Side-chain choices in a nanobody against a bacterial type 11 methyltransferase

This site on a bacterial type 11 methyltransferase is rich in aromatic rings and leucines, with polar and charged groups close by. A binder has to cover the greasy surface closely, while leaving each polar group either in water or paired with a suitable partner. The structures and outcomes described here are all predictions from a model, and none has been tested by experiment.

Target sequence: MDEMMRVLRPGGMIIIFETMGTGYETPNPPEFLKPYYDELVQEYGFSHKWIRTDYQFDNTLQAEQLTRFFFSDELADRVASRKLVQLPECAGVWWLQL

Starting nanobody: QVQLVESGGGLVQAGGSLRLSCAASGIIFISYIMGWYRQAPGKERELVAGIKSDGITTYYADSVKGRFTISRDNAKNTVYLQMNSLKPEDTAVYYCAAYLPNRPNPLYWGQGTQVTVSS

In silico complex, binder last:
Amino acid sequence: MDEMMRVLRPGGMIIIFETMGTGYETPNPPEFLKPYYDELVQEYGFSHKWIRTDYQFDNTLQAEQLTRFFFSDELADRVASRKLVQLPECAGVWWLQL
Amino acid sequence: QVQLVESGGGLVQAGGSLRLSCAASGIIFISYIMGWYRQAPGKERELVAGIKSDGITTYYADSVKGRFTISRDNAKNTVYLQMNSLKPEDTAVYYCAAYLPNRPNPLYWGQGTQVTVSS
């Protein structure tokens, strides 16, 4: 839980940013995170939205190499085959006014 | 308190070599991916080399492949950058950085060490 959470408290507000799917243009969150996201909204009453926070690269070779280094061979192969200079990322934003 | 402390920077003539070190404290070092960034005047900070906890899986920017070697000593909590065949274009402040796994943005940064390569 804690390694997946980023918390900001400006003026008594909690703000959490977390992935809702790397390599996807619309949310496809990892299965192990779905119960946590449900808990934030349903148990703790967080408001929620999602945004695109794509990773940008200088060129297609760098995109493949860094995707392979940081994420996985599968994502890197997808980036390379589609000749992408960016890796899609969906980020969830949850906030709670205290 | 987490600290990343770089050393080994300096002035060197083109074709020369330098070895940078980054000593880490306040973290469980073997849990982090380590990287070296550089920032030349007027340019954005760029990732030069990265190394995973295994000490084997690495990344190098194309501009430094074959000239720079990243390594780490997990027993000493230290990451190194061996820089050979230095060019004036390598002149920059070099920063040590630490990442959590599967997170491509560094969590911690060092203060930087200046490398100047004269022509």
């Amino acid at each position: 839980m804690d390694e997946m959470m980023r918390v900001l408290r400006p003026g008594g507000m909690i703000i959490i940013f977390e992935t809702m799917g790397t390599g996807y243009e619309t949310p496809n969150p990892p299965e192990f995170l779905k119960p946590y996201y449900d808990e934030l909204v349903q148990e703790y009453g967080f408001s929620h939205k999602w945004i695109r926070t794509d990773y940008q690269f200088d060129n297609t070779l760098q995109a493949e190499q860094l995707t392979r280094f940081f994420f996985s061979d599968e994502l890197a192969d997808r980036v390379a085959s589609r000749k992408l200079v960016q890796l899609p990322e969906c980020a969830g934003v949850w906030w709670l006014q205290l | 308190q987490v600290q990343l402390v770089e050393s080994g920077g300096g002035l060197v003539q083109a074709g020369g070599s330098l070895r940078l070190s980054c000593a880490a404290s306040g973290i469980i070092f073997i849990s982090y991916i380590m990287g070296w960034y550089r920032q030349a005047p007027g340019k954005e900070r760029e990732l030069v080399a990265g190394i995973k906890s295994d000490g084997i899986t690495t990344y190098y920017a194309d501009s430094v492949k074959g000239r720079f070697t990243i390594s780490r000593d997990n027993a000493k909590n230290t990451v190194y950058l061996q820089m050979n065949s230095l060019k004036p274009e390598d002149t920059a402040v070099y920063y040590c950085a630490a990442y959590l796994p599967n997170r491509p943005n560094p969590l911690y940064w060092g203060q930087g060490t200046q490398v100047t390569v004269s022509s």

Numbering runs sequentially along each chain and follows no antibody scheme. At the start, the nanobody's three binding loops gather around target Phe69 and Phe70. Ile33 in CDR1 touches both rings, Lys52 and Tyr59 in CDR2 meet Phe69, and Tyr99 and Pro104 in CDR3 meet Phe70, as does framework Leu47.

Trial 1 changes Thr57 to Ile in CDR2 and Arg103 to Ser in CDR3. The threonine grazes target Phe69, and the arginine lies loosely by target Glu3, Met4, Glu18 and Phe70. The way I read the prediction, the pair is a non-event for binding. Ile57 rests more fully against Phe69, while Ser103 only brushes Phe70. The effects may be small or may cancel, and neither mutation is kept.

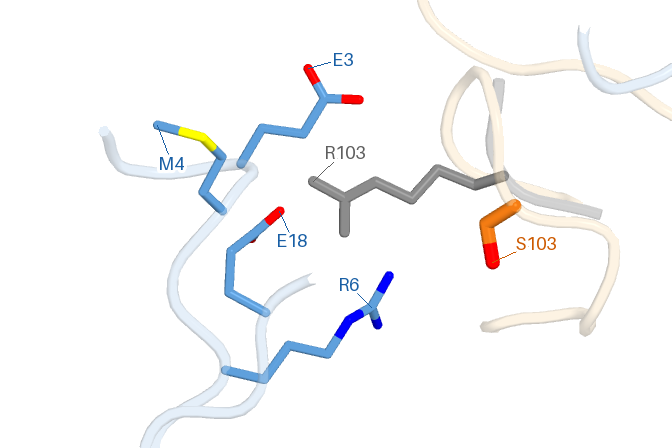
Arg103 to Ser, with the old side chain in gray, the new one in orange, and target Glu3, Met4, Arg6 and Glu18 in blue. Throughout, dashed lines are the polar contacts of just the one model drawn; some don't hold up in repeat predictions, and the text doesn't count them.

Trial 2 changes Lys52 to Tyr and Pro104 to Phe. The lysine lies against target Phe69 and hydrogen-bonds to its backbone, and the proline meets target Tyr55, Phe70 and Phe71. The predicted consequence is weakened binding. Both replacements retain those contacts, but the nanobody shifts: binder Glu44 and the Leu47 backbone gain hydrogen bonds to target Asn59 and Gln65, respectively, while binder Tyr59 leaves target Leu66. One or both new rings may be too bulky for the original fit, and the pair is dropped.

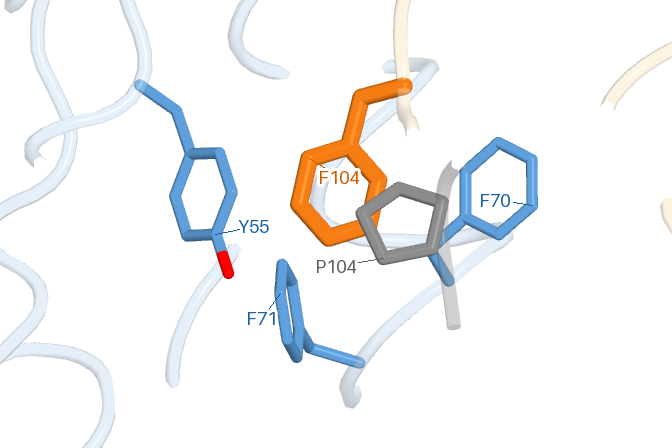
Pro104 to Phe, with target Tyr55, Phe70 and Phe71.

Trial 3 changes Asn102 to Arg in CDR3, where the asparagine skims target Phe70 and Phe71. As for this mutation, the nanobody is expected to bind about as well as before. The arginine leans on Phe71 and hydrogen-bonds to its backbone, which may only just repay the cost of ordering a long, charged side chain. Asn102 stays.

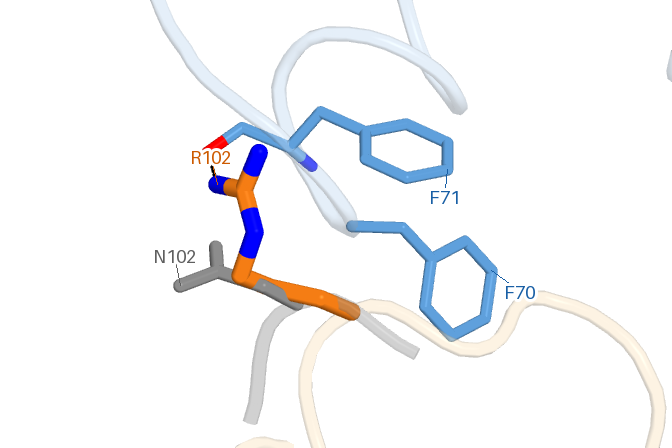
Asn102 to Arg, with target Phe70 and Phe71.

Trial 4 changes the same lightly engaged residue, Asn102, to Ser. Under this mutation, computed binding is unaffected. Serine makes the same faint contact with target Phe70 and Phe71, suggesting that the asparagine's amide contributes little. The starting sequence remains the best design so far.

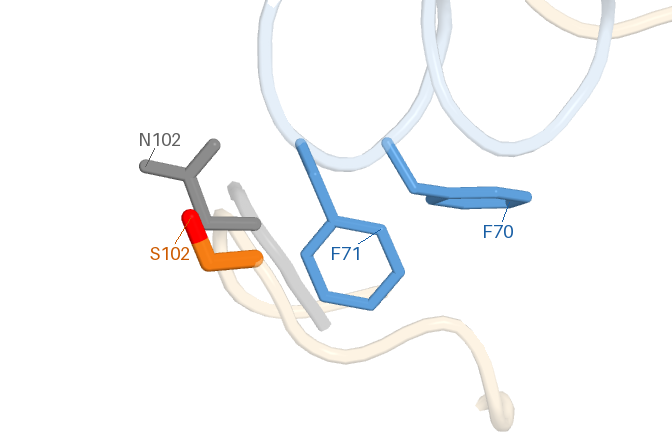
Asn102 to Ser, beside target Phe70 and Phe71.

Trial 5 changes Thr58 to Ile, at a CDR2 position on the fringe of target Phe69. The mutant is classified as neutral for predicted affinity. Isoleucine engages the ring no more than threonine does, so its extra hydrophobic surface probably goes unused. It is not kept.

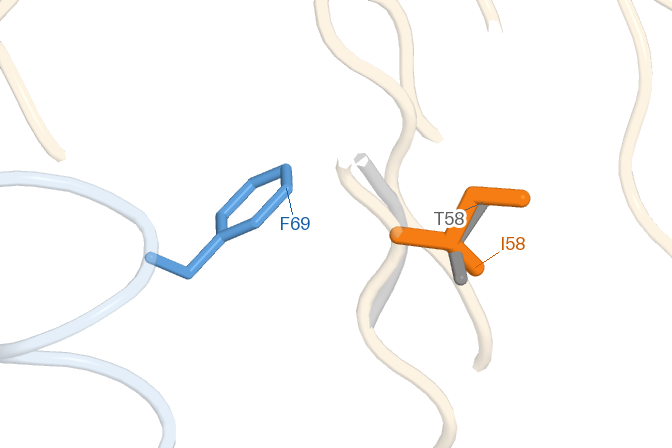
Thr58 to Ile, with target Phe69.

Trial 6 changes Pro104 to Met, replacing the CDR3 ring that sits against target Tyr55, Phe70 and Phe71. The way I see it, this is a predicted gain for binding. Methionine holds those contacts and also reaches target Phe57 and Leu66. Its long, flexible, nonpolar side chain probably threads between the rings into space that proline cannot fill. Met104 is carried forward in the best design so far.

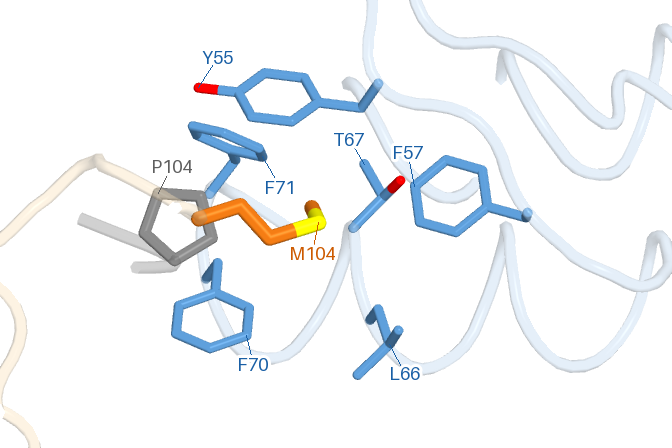
Pro104 to Met, among target Tyr55, Phe57, Leu66, Thr67, Phe70 and Phe71.

Trial 7 changes Ile33 to Val and Arg103 to Val. The isoleucine spans target Phe69 and Phe70, and in the Met104 design the arginine forms a salt bridge with target Glu18. The consequence in the model is weaker binding. Val33 reaches only Phe69, and Val103 gives up the salt bridge for glancing contact with target Phe70 and Phe71. Either loss could be responsible, and both mutations are discarded.

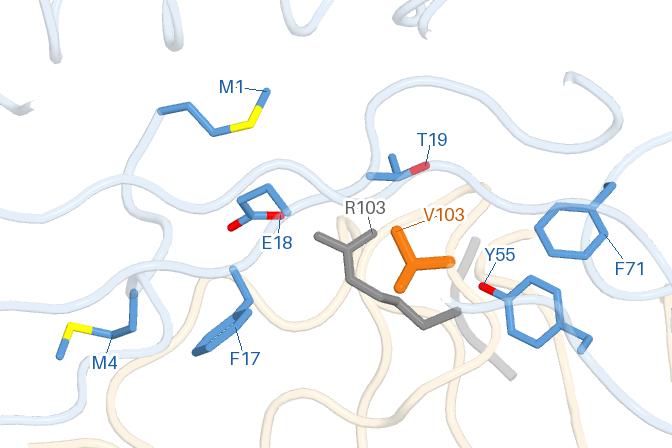
Arg103 to Val, with target residues including Phe17, Glu18, Thr19 and Phe71.

Trial 8 changes Asn102 to Arg, now alongside Met104, where the asparagine still only brushes target Phe70 and Phe71. This time the nanobody ends up binding far worse in the prediction. Arg102 finds only faint contacts with target Thr19, Tyr55 and Phe70, and the whole binder moves. Its Leu47 trades target Phe70 for Gln65, its Tyr59 trades target Leu66 for Arg68, and its Thr57 loses the hold on Phe69 that it has in the Met104 design. The effect of this arginine seems to depend on the rest of CDR3, and it is not kept.

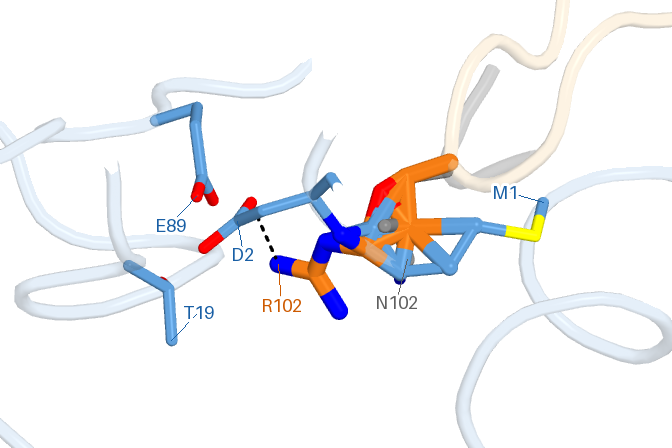
Asn102 to Arg, with the old binder laid onto the new pose, near target Met1, Asp2, Thr19 and Glu89.

Trial 9 changes Leu107 to Val and Tyr108 to Phe at the end of CDR3. The leucine rests against target Glu3, which the tyrosine just reaches. Under these mutations, modelled binding is essentially unchanged. Neither new residue keeps a steady contact with the target, so touching Glu3 appears to be worth little. The pair is not adopted.

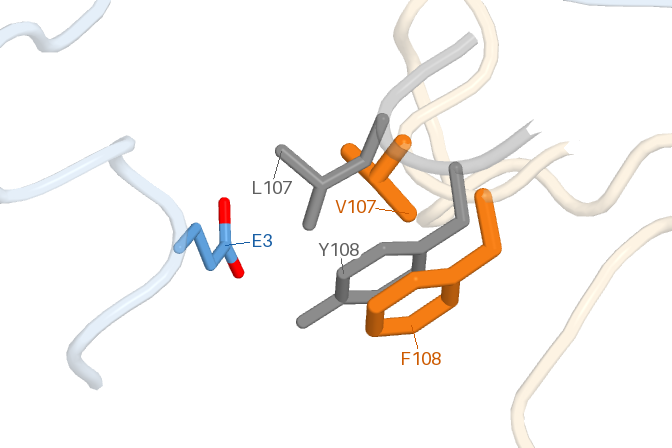
Leu107 to Val and Tyr108 to Phe, with target Glu3.

Trial 10 changes Thr57 to Ser and Arg103 to Asn. The threonine lies against target Phe69, and the arginine pairs with target Glu18. The prediction classes this mutant as affinity-neutral. Ser57 scarcely reaches Phe69, and Asn103 sits loosely near target Tyr55, Phe70 and Phe71. The salt bridge from position 103 thus looks dispensable, which points to the shortening of Ile33 as the likelier cause in trial 7, though no variant isolates it. The best design so far is unchanged.

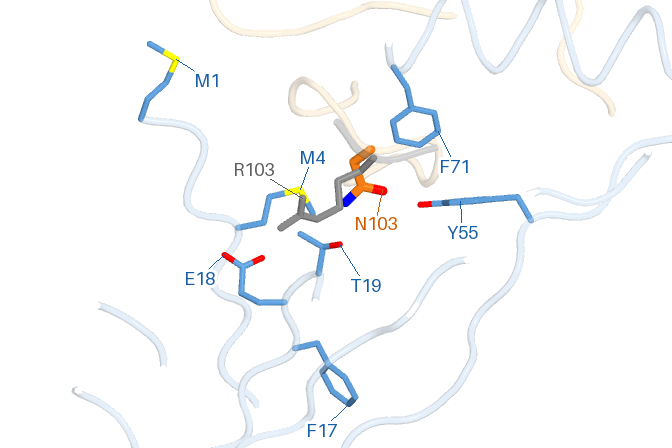
Arg103 to Asn, with target residues including Glu18, Tyr55 and Phe71.

Trial 11 changes Asn102 to Tyr and Met104 to Val. The asparagine grazes target Phe70 and Phe71, while the methionine contacts both, along with Tyr55, Phe57 and Leu66. As I read the model, the pair is a loss for binding. Tyr102 settles against Phe71, but Val104 falls short of Phe57 and Leu66. Losing the reach gained in trial 6 is a plausible cause, although the tyrosine may share the blame. Neither is kept.

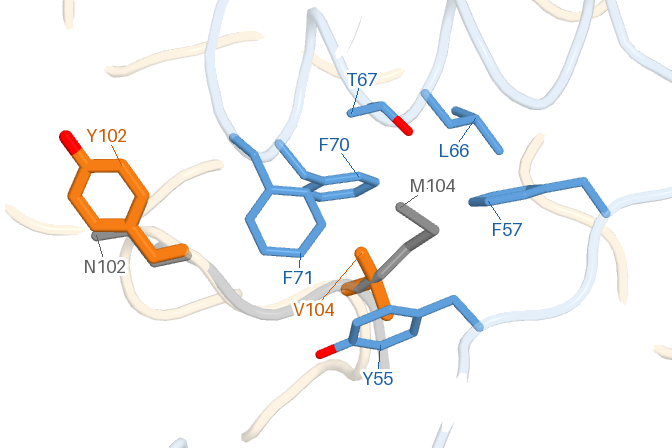
Met104 to Val and Asn102 to Tyr, with target Tyr55, Phe57, Leu66, Thr67, Phe70 and Phe71.

Trial 12 changes Asn105 to Leu, at a CDR3 position in slight contact with target Tyr55. The expected consequence is preserved binding. Leucine finds no lasting partner, which suggests that this position lies outside the hydrophobic patch despite adjoining binder Met104. Asn105 stays.

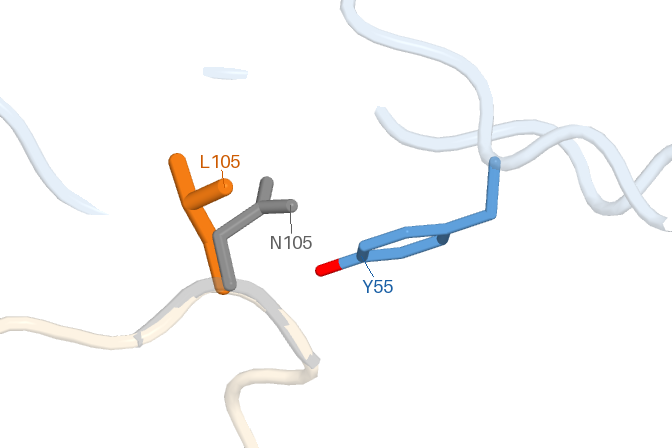
Asn105 to Leu, with target Tyr55.

Trial 13 changes Ser31 to Asn in CDR1, where the serine has no consistent contact with the target. As for this swap, the nanobody is predicted to end up binding much as before. Asparagine makes no stable contact either, the likely reason that little changes, and it is not retained.

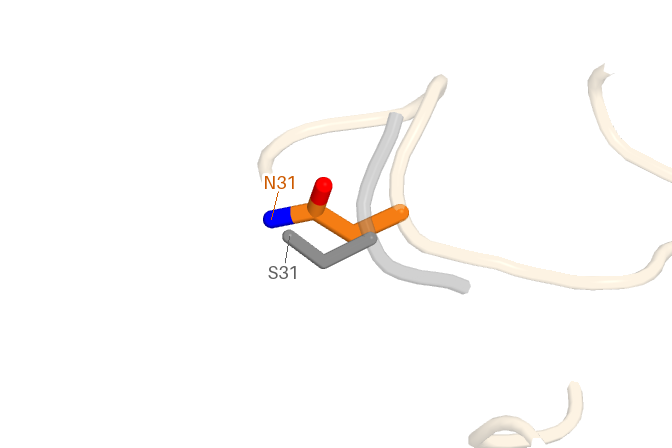
Ser31 to Asn, with no target residue close enough to be drawn.

Trial 14 changes Leu100 to Pro and Asn102 to Arg, both in CDR3. The leucine just reaches target Met1, and the asparagine skims target Phe70 and Phe71. Under this pair, predicted binding is far better. Pro100 has no steady contact of its own, but Arg102 forms a salt bridge with target Glu18 and lies along Thr19 and Phe32. Binder Arg103 gives up its bridge to Glu18, and the backbone of binder Met104 gains a hydrogen bond to target Tyr55.

Since Arg102 alone fares much worse on the same background in trial 8, the proline makes the difference between those variants. It probably restricts the loop to a shape that aims the arginine at Glu18, though its effect without the arginine is untested. Both mutations join Met104 in the best design so far.

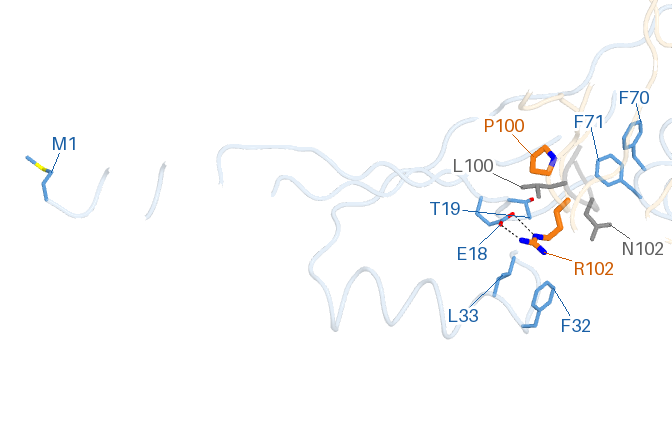
Asn102 to Arg and Leu100 to Pro, with target residues including Met1, Glu18, Thr19 and Phe32.

Trial 15 changes Tyr59 to Ile in CDR2, where the ring covers target Gln65, Leu66 and Phe69. In computed affinity, the mutant classifies as neutral. Isoleucine meets the same residues, so nonpolar bulk seems to matter more here than the aromatic ring or its hydroxyl. Tyr59 stays.

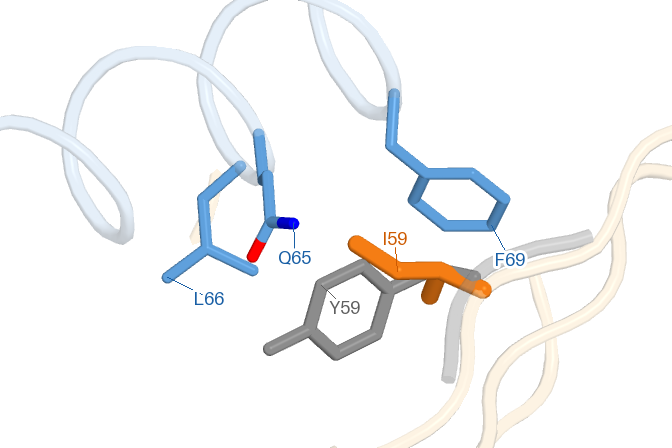
Tyr59 to Ile, with target Gln65, Leu66 and Phe69.

Trial 16 changes Ile30 to Ser in CDR1 and Tyr99 to Phe in CDR3. The isoleucine has no regular target contact, and the tyrosine presses on target Phe70. The way I see it, the pair is a loss for modelled binding. Phe99 keeps Phe70 and adds target Leu66, but the nanobody repositions, with its Leu47 backbone and Tyr59 hydrogen-bonding to target Gln65. Binder Lys52 loses its hydrogen bond to the backbone of target Phe69, binder Thr57 leaves that ring, and Tyr59 leaves Leu66. The old contacts do not explain the shift or show which mutation drives it. Both are dropped.

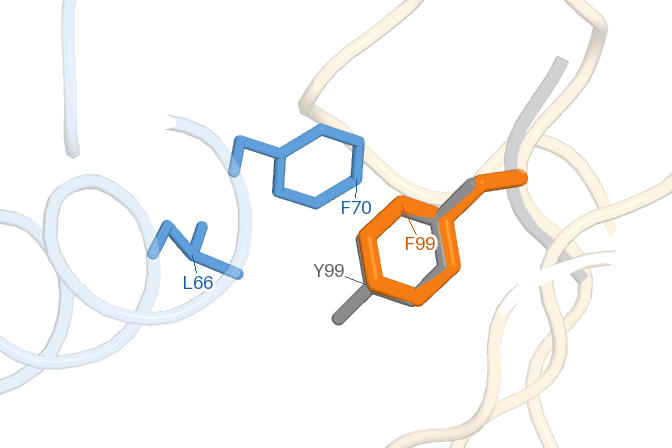
Tyr99 to Phe, with the old binder laid onto the new pose, beside target Leu66 and Phe70.

Trial 17 changes Arg102 to Ser, replacing the side chain that pairs with target Glu18 and rests on Thr19 and Phe32. The computed consequence is weakened binding. Serine makes only tenuous contact with these residues and others nearby. This single mutation shows that the arginine itself contributes when Pro100 is present, probably through both charge and reach. Arg102 stays.

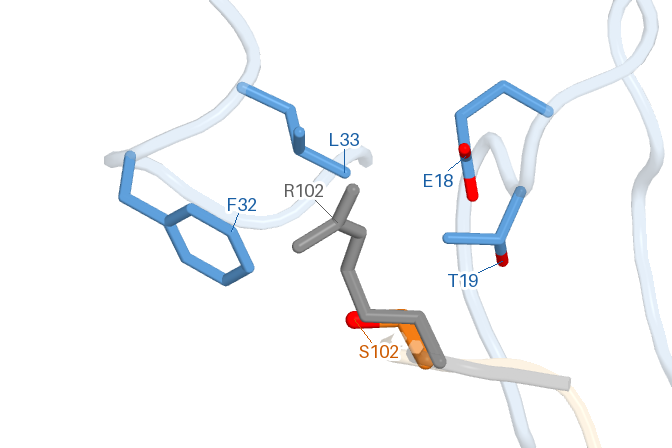
Arg102 to Ser, with target Glu18, Thr19, Phe32 and Leu33.

Trial 18 changes Gly50 to Arg and Thr58 to Phe, two CDR2 positions in light contact with target Phe69. As for this pair, the nanobody is predicted to bind far worse. It has no reliable placement on the target, so no new contacts can be assigned. Position 58 accepts isoleucine in trial 5, which makes crowding by arginine in place of glycine the likelier cause, but the phenylalanine cannot be cleared. Neither is kept.

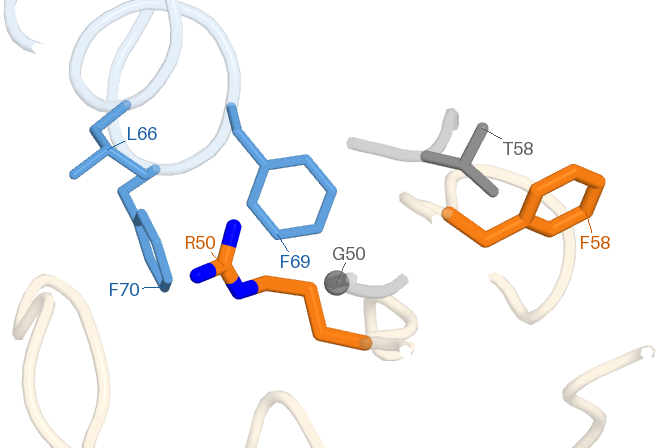
Gly50 to Arg and Thr58 to Phe, with target Leu66, Phe69 and Phe70.

The best design overall comes from trial 14 and carries Leu100 to Pro, Asn102 to Arg and Pro104 to Met. It is predicted to bind far better than the starting nanobody, and its interface is modelled with confidence.

Final sequence: QVQLVESGGGLVQAGGSLRLSCAASGIIFISYIMGWYRQAPGKERELVAGIKSDGITTYYADSVKGRFTISRDNAKNTVYLQMNSLKPEDTAVYYCAAYPPRRMNPLYWGQGTQVTVSS

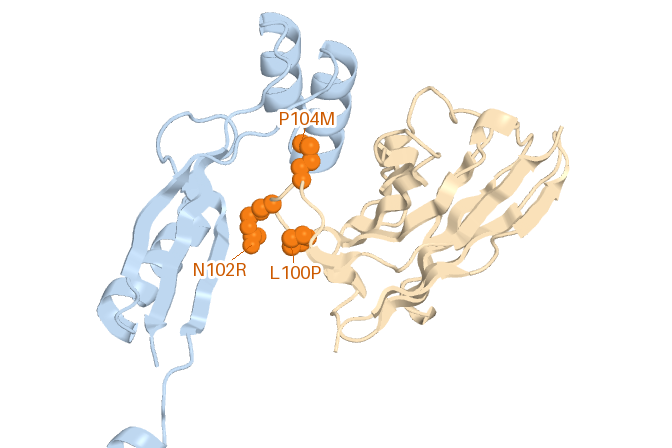
The whole final complex, with the target in pale blue, the binder in pale orange, and the side chains that differ from the start as orange spheres.

The predictions favor a binder that closely covers target Phe69 and Phe70. Here that work falls to binder Ile33, Lys52, Thr57, Tyr59 and Tyr99, with Lys52 also hydrogen-bonding to the target backbone. Position 33 seems to need enough length to span both rings, whereas position 57 is permissive and position 59 accepts a branched hydrophobe. In CDR3, the model prefers a long, flexible, nonpolar side chain at 104 that reaches target Phe57 and Leu66, and an arginine at 102 that pairs with target Glu18, provided proline is present at 100.

The predictions argue against combining Arg102 with Met104 without that proline, and against shortening the arginine to serine once it is engaged. Less certainly, because these mutations come in pairs, they disfavor valine at 33 or 104, aromatic rings at 52 and 104, serine at 30 with phenylalanine at 99, and large side chains at 50 and 58. They offer little reward for the changes tried at 31, 105, 107 and 108. They also give reason to distrust new hydrogen bonds that come with a shifted pose: every shift that brings the binder's Leu47 backbone to target Gln65 and takes binder Tyr59 off target Leu66 comes with weaker predicted binding.